User: The target is 50S ribosomal protein L21 from Candidatus Daviesbacteria.

Target sequence: MDWVIFELGGRQYQIRPGEELEVDRLPDSTKKLSLDKILMLSEKGKIELGKPYIKKNLSVEVVKNVRHKKIRVATYKAKSNERKVMGQRREVTIVKLLP

Starting minibinder: SLREGFVEAFNLLKEALDAGDAEYAYTLVKLIRIVKGIAKEEGILKEEIVDSQIRELEGLLARDDPEYVMRNKDLAKKYASRYIEVIQQ

Backbone model:
């Protein structure tokens, strides 16, 4: 399988076998996630497109949960709002599609 | 083929717009954004004019509003049809 596009929590993601991917934070109890909203996939150059979803048994493993500290790169282009730029903490879950 | 899959995605968008299915049409516009990225990586989409038309389609997502996509369905269908023409070359 070359890649799959799936929907999770209103967002769409592309993942390849062996790839780690950031998704919006999942509950701590989730260790493995079945992909029930698969929109599109590619297998050896052949495309399958859901109408609306493809029925295929695919799962991703949860690797870890991460809370990002949004790092604002100090730049000289945004002088008027440097004090207003606060670190935005985005919580994500790292998932992996096994080969 | 990747071209055939992308053409099918645009045809589904046109069908969803005609059916008044605002949520599915919105889902398909989001999907097409990812598909554009893949098509560029694969070298089947390189023309700058196609990028501007796709940018117009993606602009429909700026309001995060499926009904906005539906209110602009003629524009969405026009650019979907144009994309189909270009990707099939």
């Amino acid at each position: 399988m070359d890649w799959v596009i799936f929907e999770l929590g209103g967002r769409q993601y592309q993942i390849r076998p062996g790839e780690e991917l950031e998704v919006d934070r999942l509950p701590d109890s989730t260790k493995k996630l079945s992909l029930d909203k698969i929109l599109m996939l590619s297998e050896k150059g052949k495309i399958e497109l859901g109408k609306p979803y493809i029925k295929k048994n695919l799962s991703v493993e949860v690797v870890k949960n991460v809370r990002h500290k949004k790092i604002r790169v100090a730049t000289y282009k945004a002088k008027s709002n440097e004090r207003k730029v606060m670190g935005q903490r985005r919580e994500v879950t790292i998932v992996k599609l096994l080969p | 083929s990747l071209r055939e899959g992308f053409v099918e995605a645009f045809n589904l968008l046109k069908e969803a717009l005609d059916a008044g299915d605002a949520e599915y049409a919105y889902t398909l516009v989001k999907l097409i954004r990812i598909v554009k990225g893949i098509a560029k990586e694969e070298g089947i989409l390189k023309e700058e004019i196609v990028d501007s038309q796709i940018r117009e389609l993606e602009g429909l997502l700026a309001r995060d509003d499926p009904e906005y996509v539906m209110r602009n369905k003629d524009l969405a269908k026009k650019y979907a049809s144009r994309y189909i023409e270009v990707i099939q070359q």

Expert: All structures and binding changes here are computed predictions, with no measurement to confirm them.

User: What does a first step of L2K, L31M and E41L do to the binder?

Expert: Predicted affinity falls sharply, and the variant cannot be placed reliably. In the starting binder, L2 on helix 1 rests against target W3 and I47. On helix 2, L31 meets target I5, L39 and M40 and hydrogen bonds with Q12 through backbone, while E41 forms a salt bridge with target R16. Disturbing nonpolar contacts and a charge pair together probably costs too much, so the start remains the incumbent.

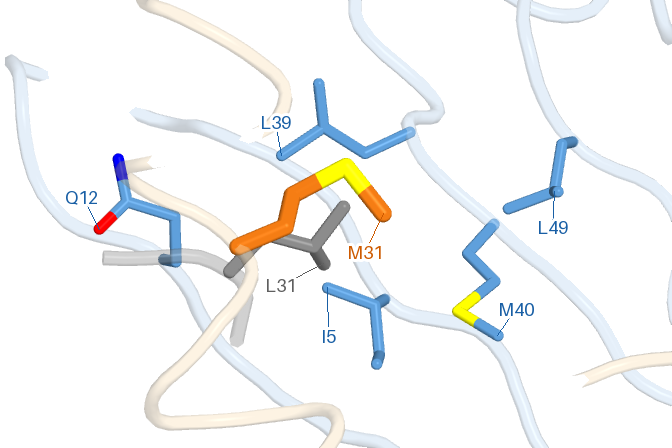
L31M is shown near target I5, Q12, L39 and M40, with the old side chain gray, the new one orange and target residues blue. Dashes in these pictures mark polar contacts in a single prediction; the description keeps to bonds found in a majority of the models.

User: What about S1D and E8R, at the binder's tip and on helix 1?

Expert: Predicted affinity is essentially unchanged, and neither swap is kept. D1, like S1, only grazes target G45 and I47. R8 loses E8's salt bridge with target K51 but still lies against L49, which suggests that the charge pair is dispensable.

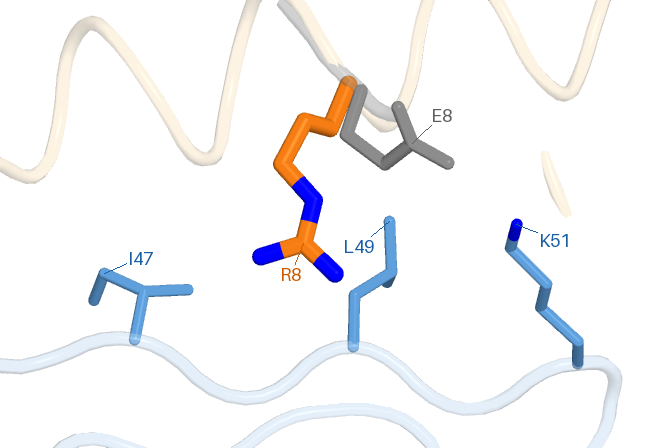
E8R is shown with target I47, L49 and K51.

User: And Y24M with V35K, both on helix 2?

Expert: The pair is computed to be strongly unfavorable, leaving no trustworthy arrangement. Binder Y24 lay against target P52, and V35 against M40. Losing a ring beside proline and putting a charge against methionine could each hurt. The incumbent stays.

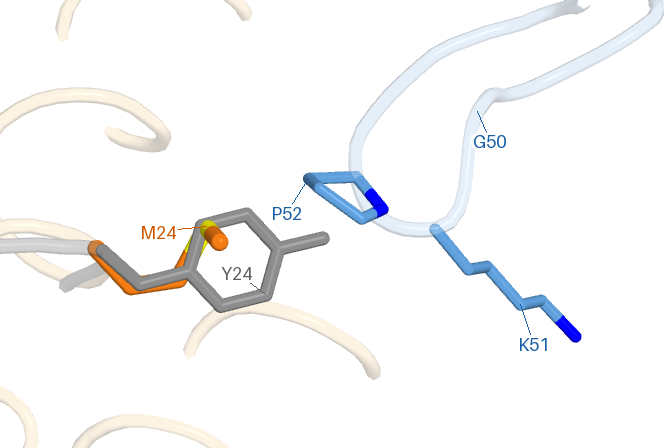
Y24M is laid onto the earlier design's pose, near target G50, K51 and P52.

User: How do E8Q, L12M and L31F fare?

Expert: The modelled interaction gets much weaker, with no dependable docking, and the swaps are dropped. On helix 1, E8 and L12 both contacted target L49 and K51. A rigid phenylalanine may crowd the space L31 filled among target I5, L39 and M40, though its effect cannot be separated from the others.

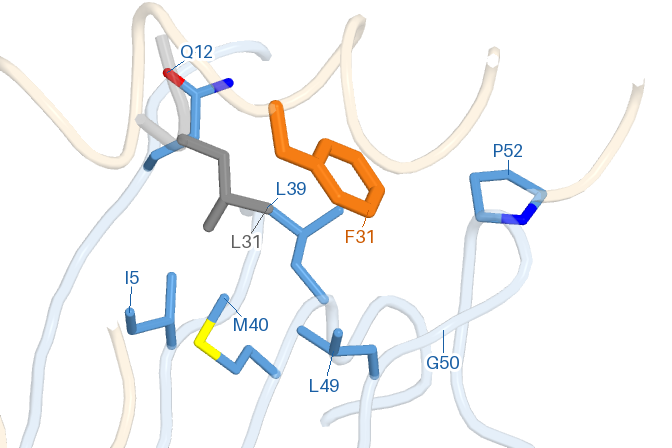
L31F is shown among target I5, Q12, L39 and M40.

User: What happens with R63E, in a binder loop?

Expert: Predicted affinity holds level, so the incumbent stays. Neither side chain keeps contact with the target. Elsewhere, binder F6 reaches target W3 and binder K30 pairs with target E7, without evident benefit.

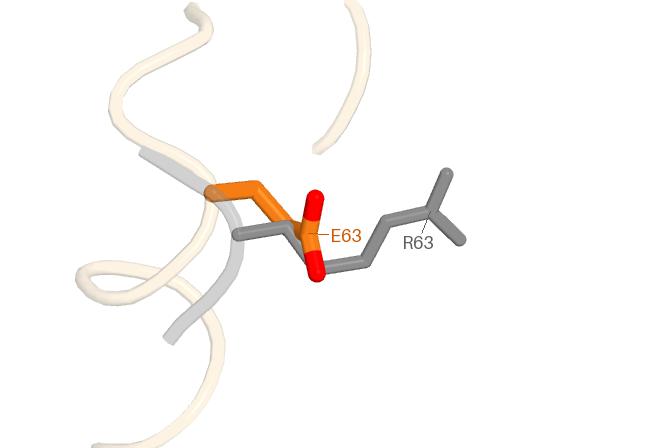
R63E is shown with no target residue close enough to draw.

User: And K30R, on helix 2?

Expert: This design is predicted to bind more tightly and becomes the incumbent. Both lysine and arginine hydrogen bond to the backbone of target G10, in a loop. Arginine's broader spread of donors may serve that bond better, although the contact itself is the same.

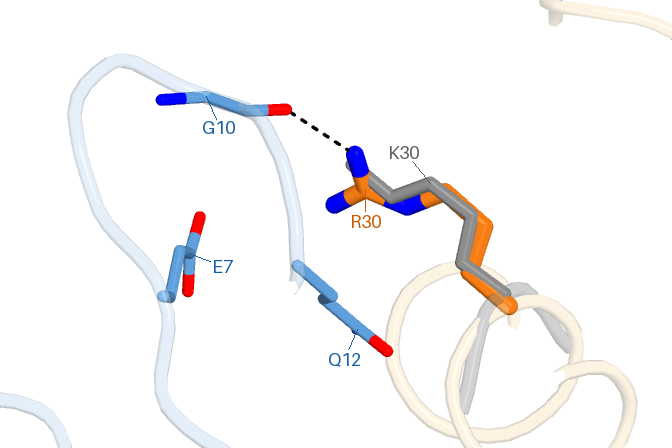
K30R is shown with target E7, G10 and Q12.

User: Next come A9P and F10L on helix 1, with M70Q on helix 4.

Expert: Predicted affinity rises, and all three swaps carry forward. Binder A9 only brushed target L49, whereas P9 sits against both M40 and L49. Binder F6 gains target I47, and binder T27 loses target L39. Positions 10 and 70 make no lasting target contact before or after. Fuller coverage of the nonpolar patch may help, but no single swap can take the credit.

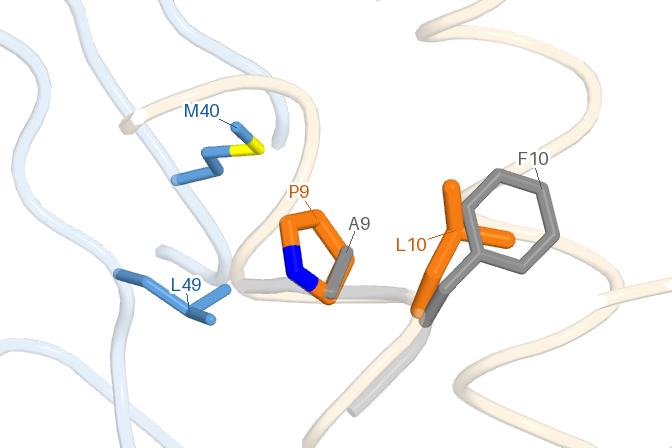
A9P and F10L are shown with target M40 and L49.

User: What do F6P on helix 1 and T27S on helix 2 do?

Expert: The modelled interaction gets far weaker, and the binder docks differently. F6 lay against target I47, but P6 meets R11 and Y13. T27 had a backbone hydrogen bond with target Q12, while S27 ends up against I47. Proline removes an aromatic ring and may distort the helix, which could help explain the move. Both swaps are discarded.

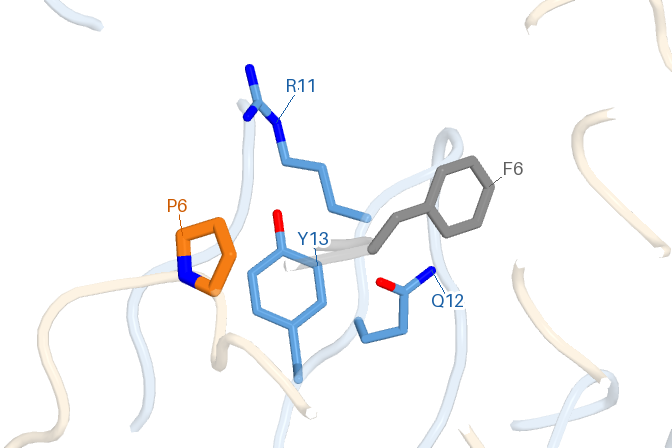
F6P is shown near target R11, Q12 and Y13, with the old binder laid onto the new pose.

User: How about K36L on helix 2 and Q88N on helix 4?

Expert: The pair is computed to be favorable, giving a new incumbent. Neither position holds a target contact before or after, so the contacts do not explain the gain.

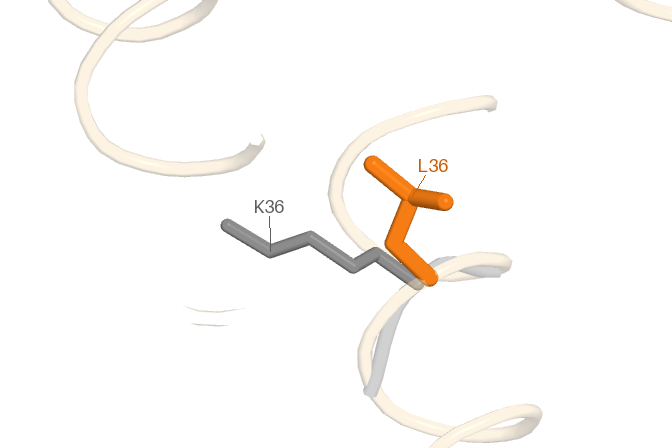
K36L is shown with no target residue near enough to draw.

User: What follows from E8D, L12I and I34D?

Expert: Predicted affinity decreases steeply, and no reliable complex emerges. Binder I34, on helix 2, lay against target I5 and Q12, where aspartate would put a charge beside a nonpolar side chain. The shorter D8 and beta-branched I12 may also fit target L49 and K51 less well. None is kept.

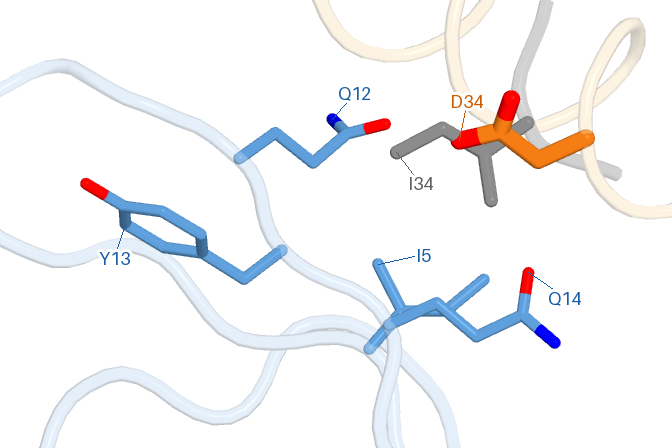
I34D is shown with target I5, Q12, Y13 and Q14.

User: And L12Y, Y24F and T27S?

Expert: This variant is predicted to bind much more weakly and is set aside. Binder Y12 still contacts target L49 and K51, but F24 loses the tyrosine's hold on P52. S27 merely skims target Q12, without T27's hydrogen bond, and binder L31 loses target L39. Removing a hydroxyl and a methyl seems minor, yet together with the bulkier Y12 it appears to loosen helix 2.

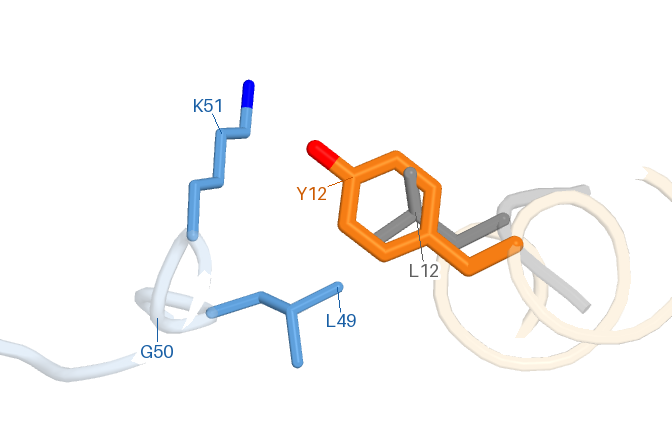
L12Y is shown with target L49, G50 and K51.

User: What about L12I, Y24K and R30Q?

Expert: Predicted affinity falls a long way, and the binder's placement becomes uncertain. The original residues contacted target L49 and K51, P52, and the G10 backbone, respectively. Lysine offers proline no ring, and glutamine lacks arginine's reach and charge, so several supports may weaken at once. The incumbent stands.

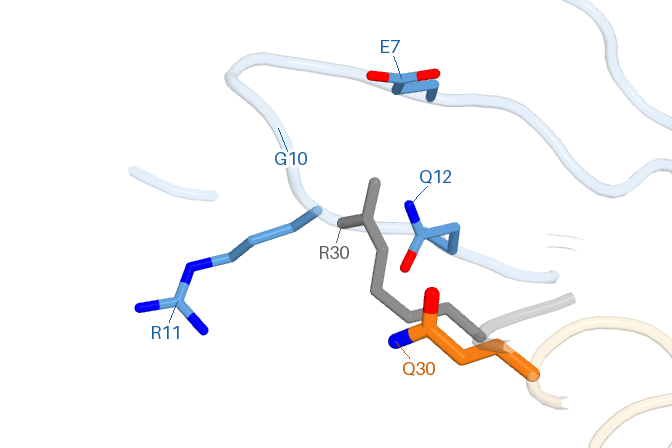
R30Q is shown with target E7, G10, R11 and Q12.

User: Next are G5E on helix 1, with V35E and I38M on helix 2.

Expert: The combination is computed to be highly unfavorable, with no convincing bound arrangement, and is dropped. Binder G5 lightly touched target M40 and I47, V35 met M40, and I38 lay across W3, I5 and Q14. The glutamates would bring charge to a greasy surface, a plausible cost given that V35K also appeared in a much weaker modelled complex.

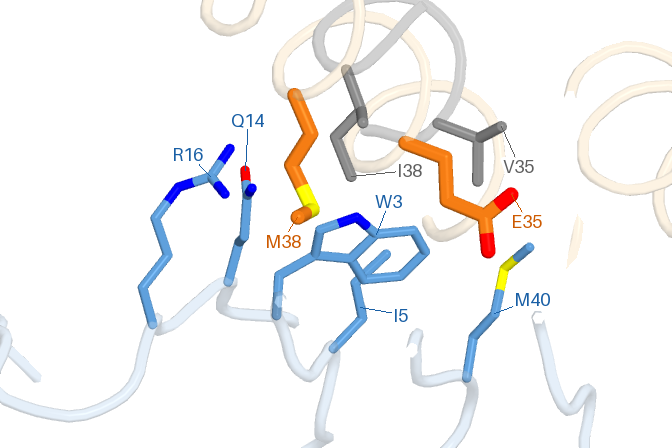
I38M and V35E are laid onto the earlier design's pose, near target W3, I5, Q14 and M40.

User: What does G5I do alone?

Expert: The modelled interaction gets much weaker, so glycine stays. The new isoleucine presses on target M40, while binder T27 gains target L39 and binder I34 gains Q14. However, binder F6 loses target I47, and both T27 and L31 lose their backbone hydrogen bonds with target Q12. The added bulk probably shifts the helices, suggesting that even a nonpolar side chain can be too large here.

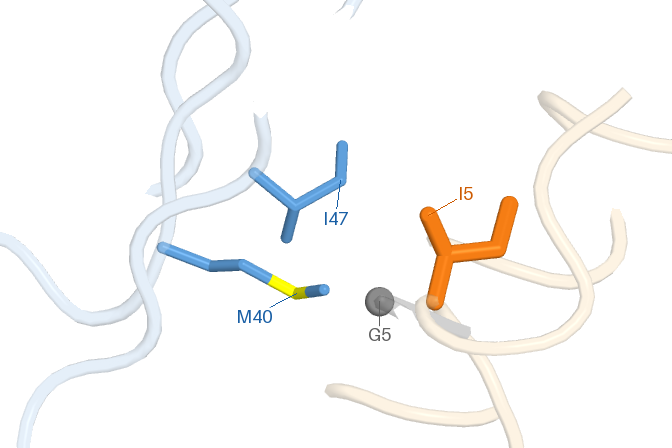
G5I is shown with target M40 and I47.

User: And L2I?

Expert: Predicted affinity stays about where it was, and the incumbent keeps leucine. Either residue rests against target I47, so this spot seems to accept both nonpolar shapes. A new hydrogen bond from binder E42 to target W3 brings no clear advantage.

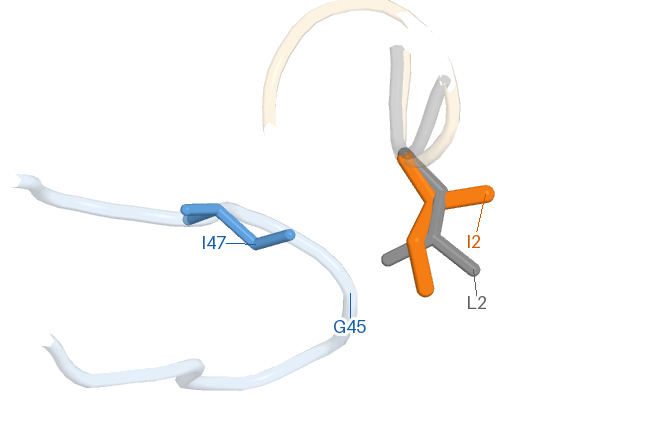
L2I is shown with target G45 and I47.

User: What about P9A, with A62E on helix 3 and R63P in the adjoining loop?

Expert: The swaps are computed to be roughly neutral and are not adopted. Binder A9 loses target M40 and only brushes L49, while positions 62 and 63 remain without steady contacts. Binder L2 trades target I47 for W3 and T27 regains L39, but F6 loses I47 and L12 loses L49. Proline therefore seems inessential, which cautions against crediting it with the earlier gain.

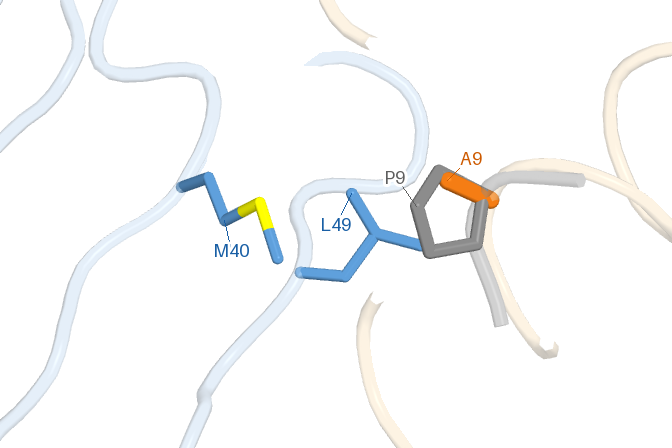
P9A is shown with target M40 and L49.

User: How do L12D and Y24M fare together?

Expert: Predicted affinity decreases greatly, and the incumbent holds. Binder D12 forms a salt bridge with target K51 but gives up leucine's nonpolar contact with L49 and K51, and M24 hardly reaches target P52. Binder P9 loses target M40, and the hydrogen bonds from T27 and L31 to target Q12 disappear. The new charge pair apparently cannot repay these losses.

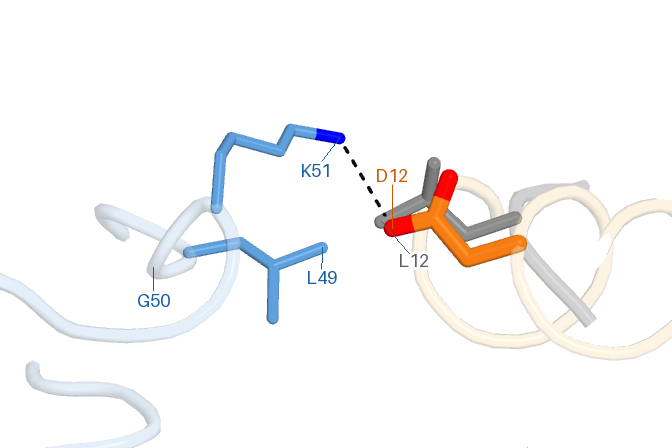
L12D is shown with target L49, G50 and K51.

User: And E8W with L31Y?

Expert: The binder is predicted to bind far more weakly and has no well-defined placement, so neither swap stays. Tryptophan cannot keep E8's salt bridge with target K51, though R8 managed without it. Tyrosine may be the larger problem, bringing bulk and a hydroxyl into L31's spot among target I5, L39 and M40, but it is not tested alone.

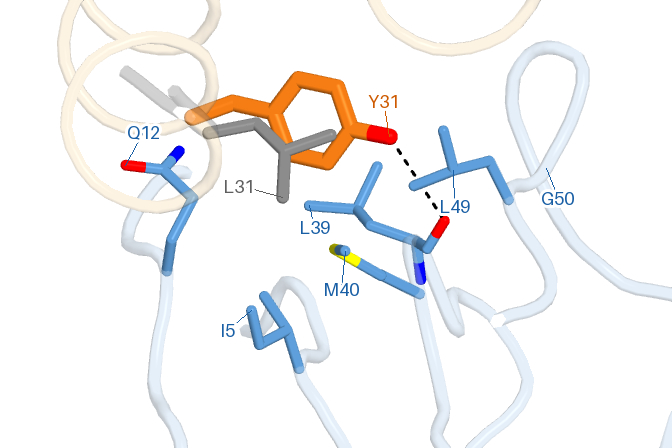
L31Y is shown among target I5, Q12, L39 and M40.

User: What do I34A and I38M do?

Expert: Predicted affinity falls substantially, and both are dropped. Binder A34 keeps target I5 but loses Q12, while M38 retains isoleucine's contacts with W3, I5 and Q14. Binder S1 gains a backbone hydrogen bond with target G45, yet L2 and F6 lose target I47 and P9 loses M40. A smaller or more flexible side chain on helix 2 may change how helix 1 sits.

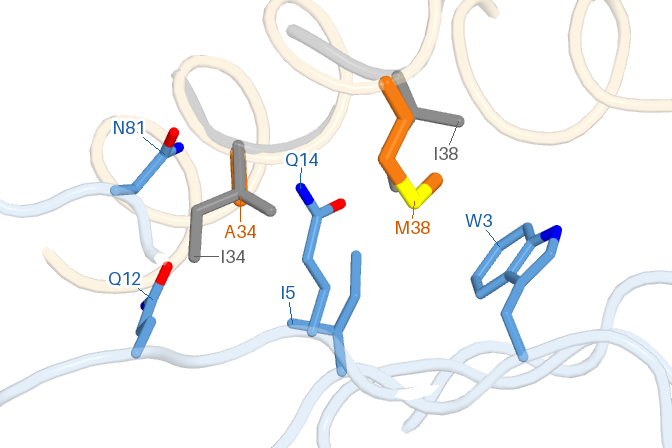
I38M and I34A are shown near target W3, I5, Q12 and Q14, with the old binder laid onto the new pose.

User: Which design is best overall?

Expert: It is the incumbent carrying A9P, F10L, K30R, K36L, M70Q and Q88N. It is predicted to bind far more tightly than the start, with a confidently modelled interface.

Final sequence: SLREGFVEPLNLLKEALDAGDAEYAYTLVRLIRIVLGIAKEEGILKEEIVDSQIRELEGLLARDDPEYVQRNKDLAKKYASRYIEVINQ

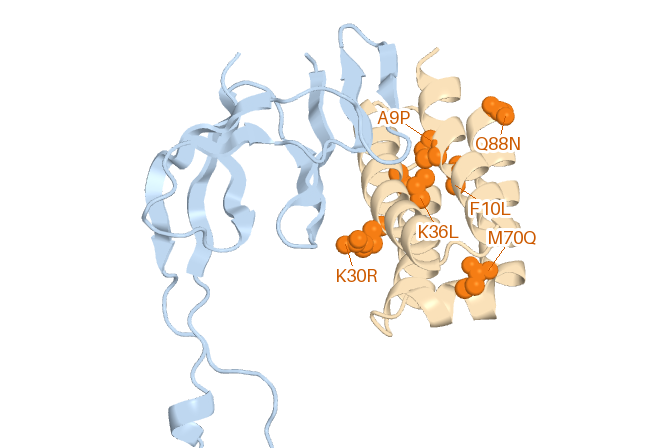
The final complex shows the target in pale blue and the binder in pale orange, with side chains that differ from the start as orange spheres.

User: What does this target want from a binder?

Expert: The predictions favor two helices covering the target's largely nonpolar strands. On binder helix 2, they favor branched aliphatic side chains: L31 against target I5, L39 and M40, I34 against I5 and Q12, V35 against M40, and I38 against W3, I5 and Q14. On helix 1, they favor leucine or isoleucine at 2 and phenylalanine at 6 for target I47, leucine at 12 for L49 and K51, and glycine at 5 to leave room. Binder positions 8 and 9 appear more tolerant.

Around that core, the favored design has Y24 against target P52, backbone hydrogen bonds from T27 and L31 to target Q12, and E41 paired with target R16. Arginine at 30, bonding to the target's G10 backbone, is the only predicted gain isolated to one swap.

The predictions argue against bulk at binder position 5 and, less certainly because those swaps came in groups, against charges at 12, 34 or 35, aromatic rings at 31, proline at 6, and replacing Y24 or T27. An added contact is unlikely to help if it displaces the nonpolar fit or the bonds to target Q12.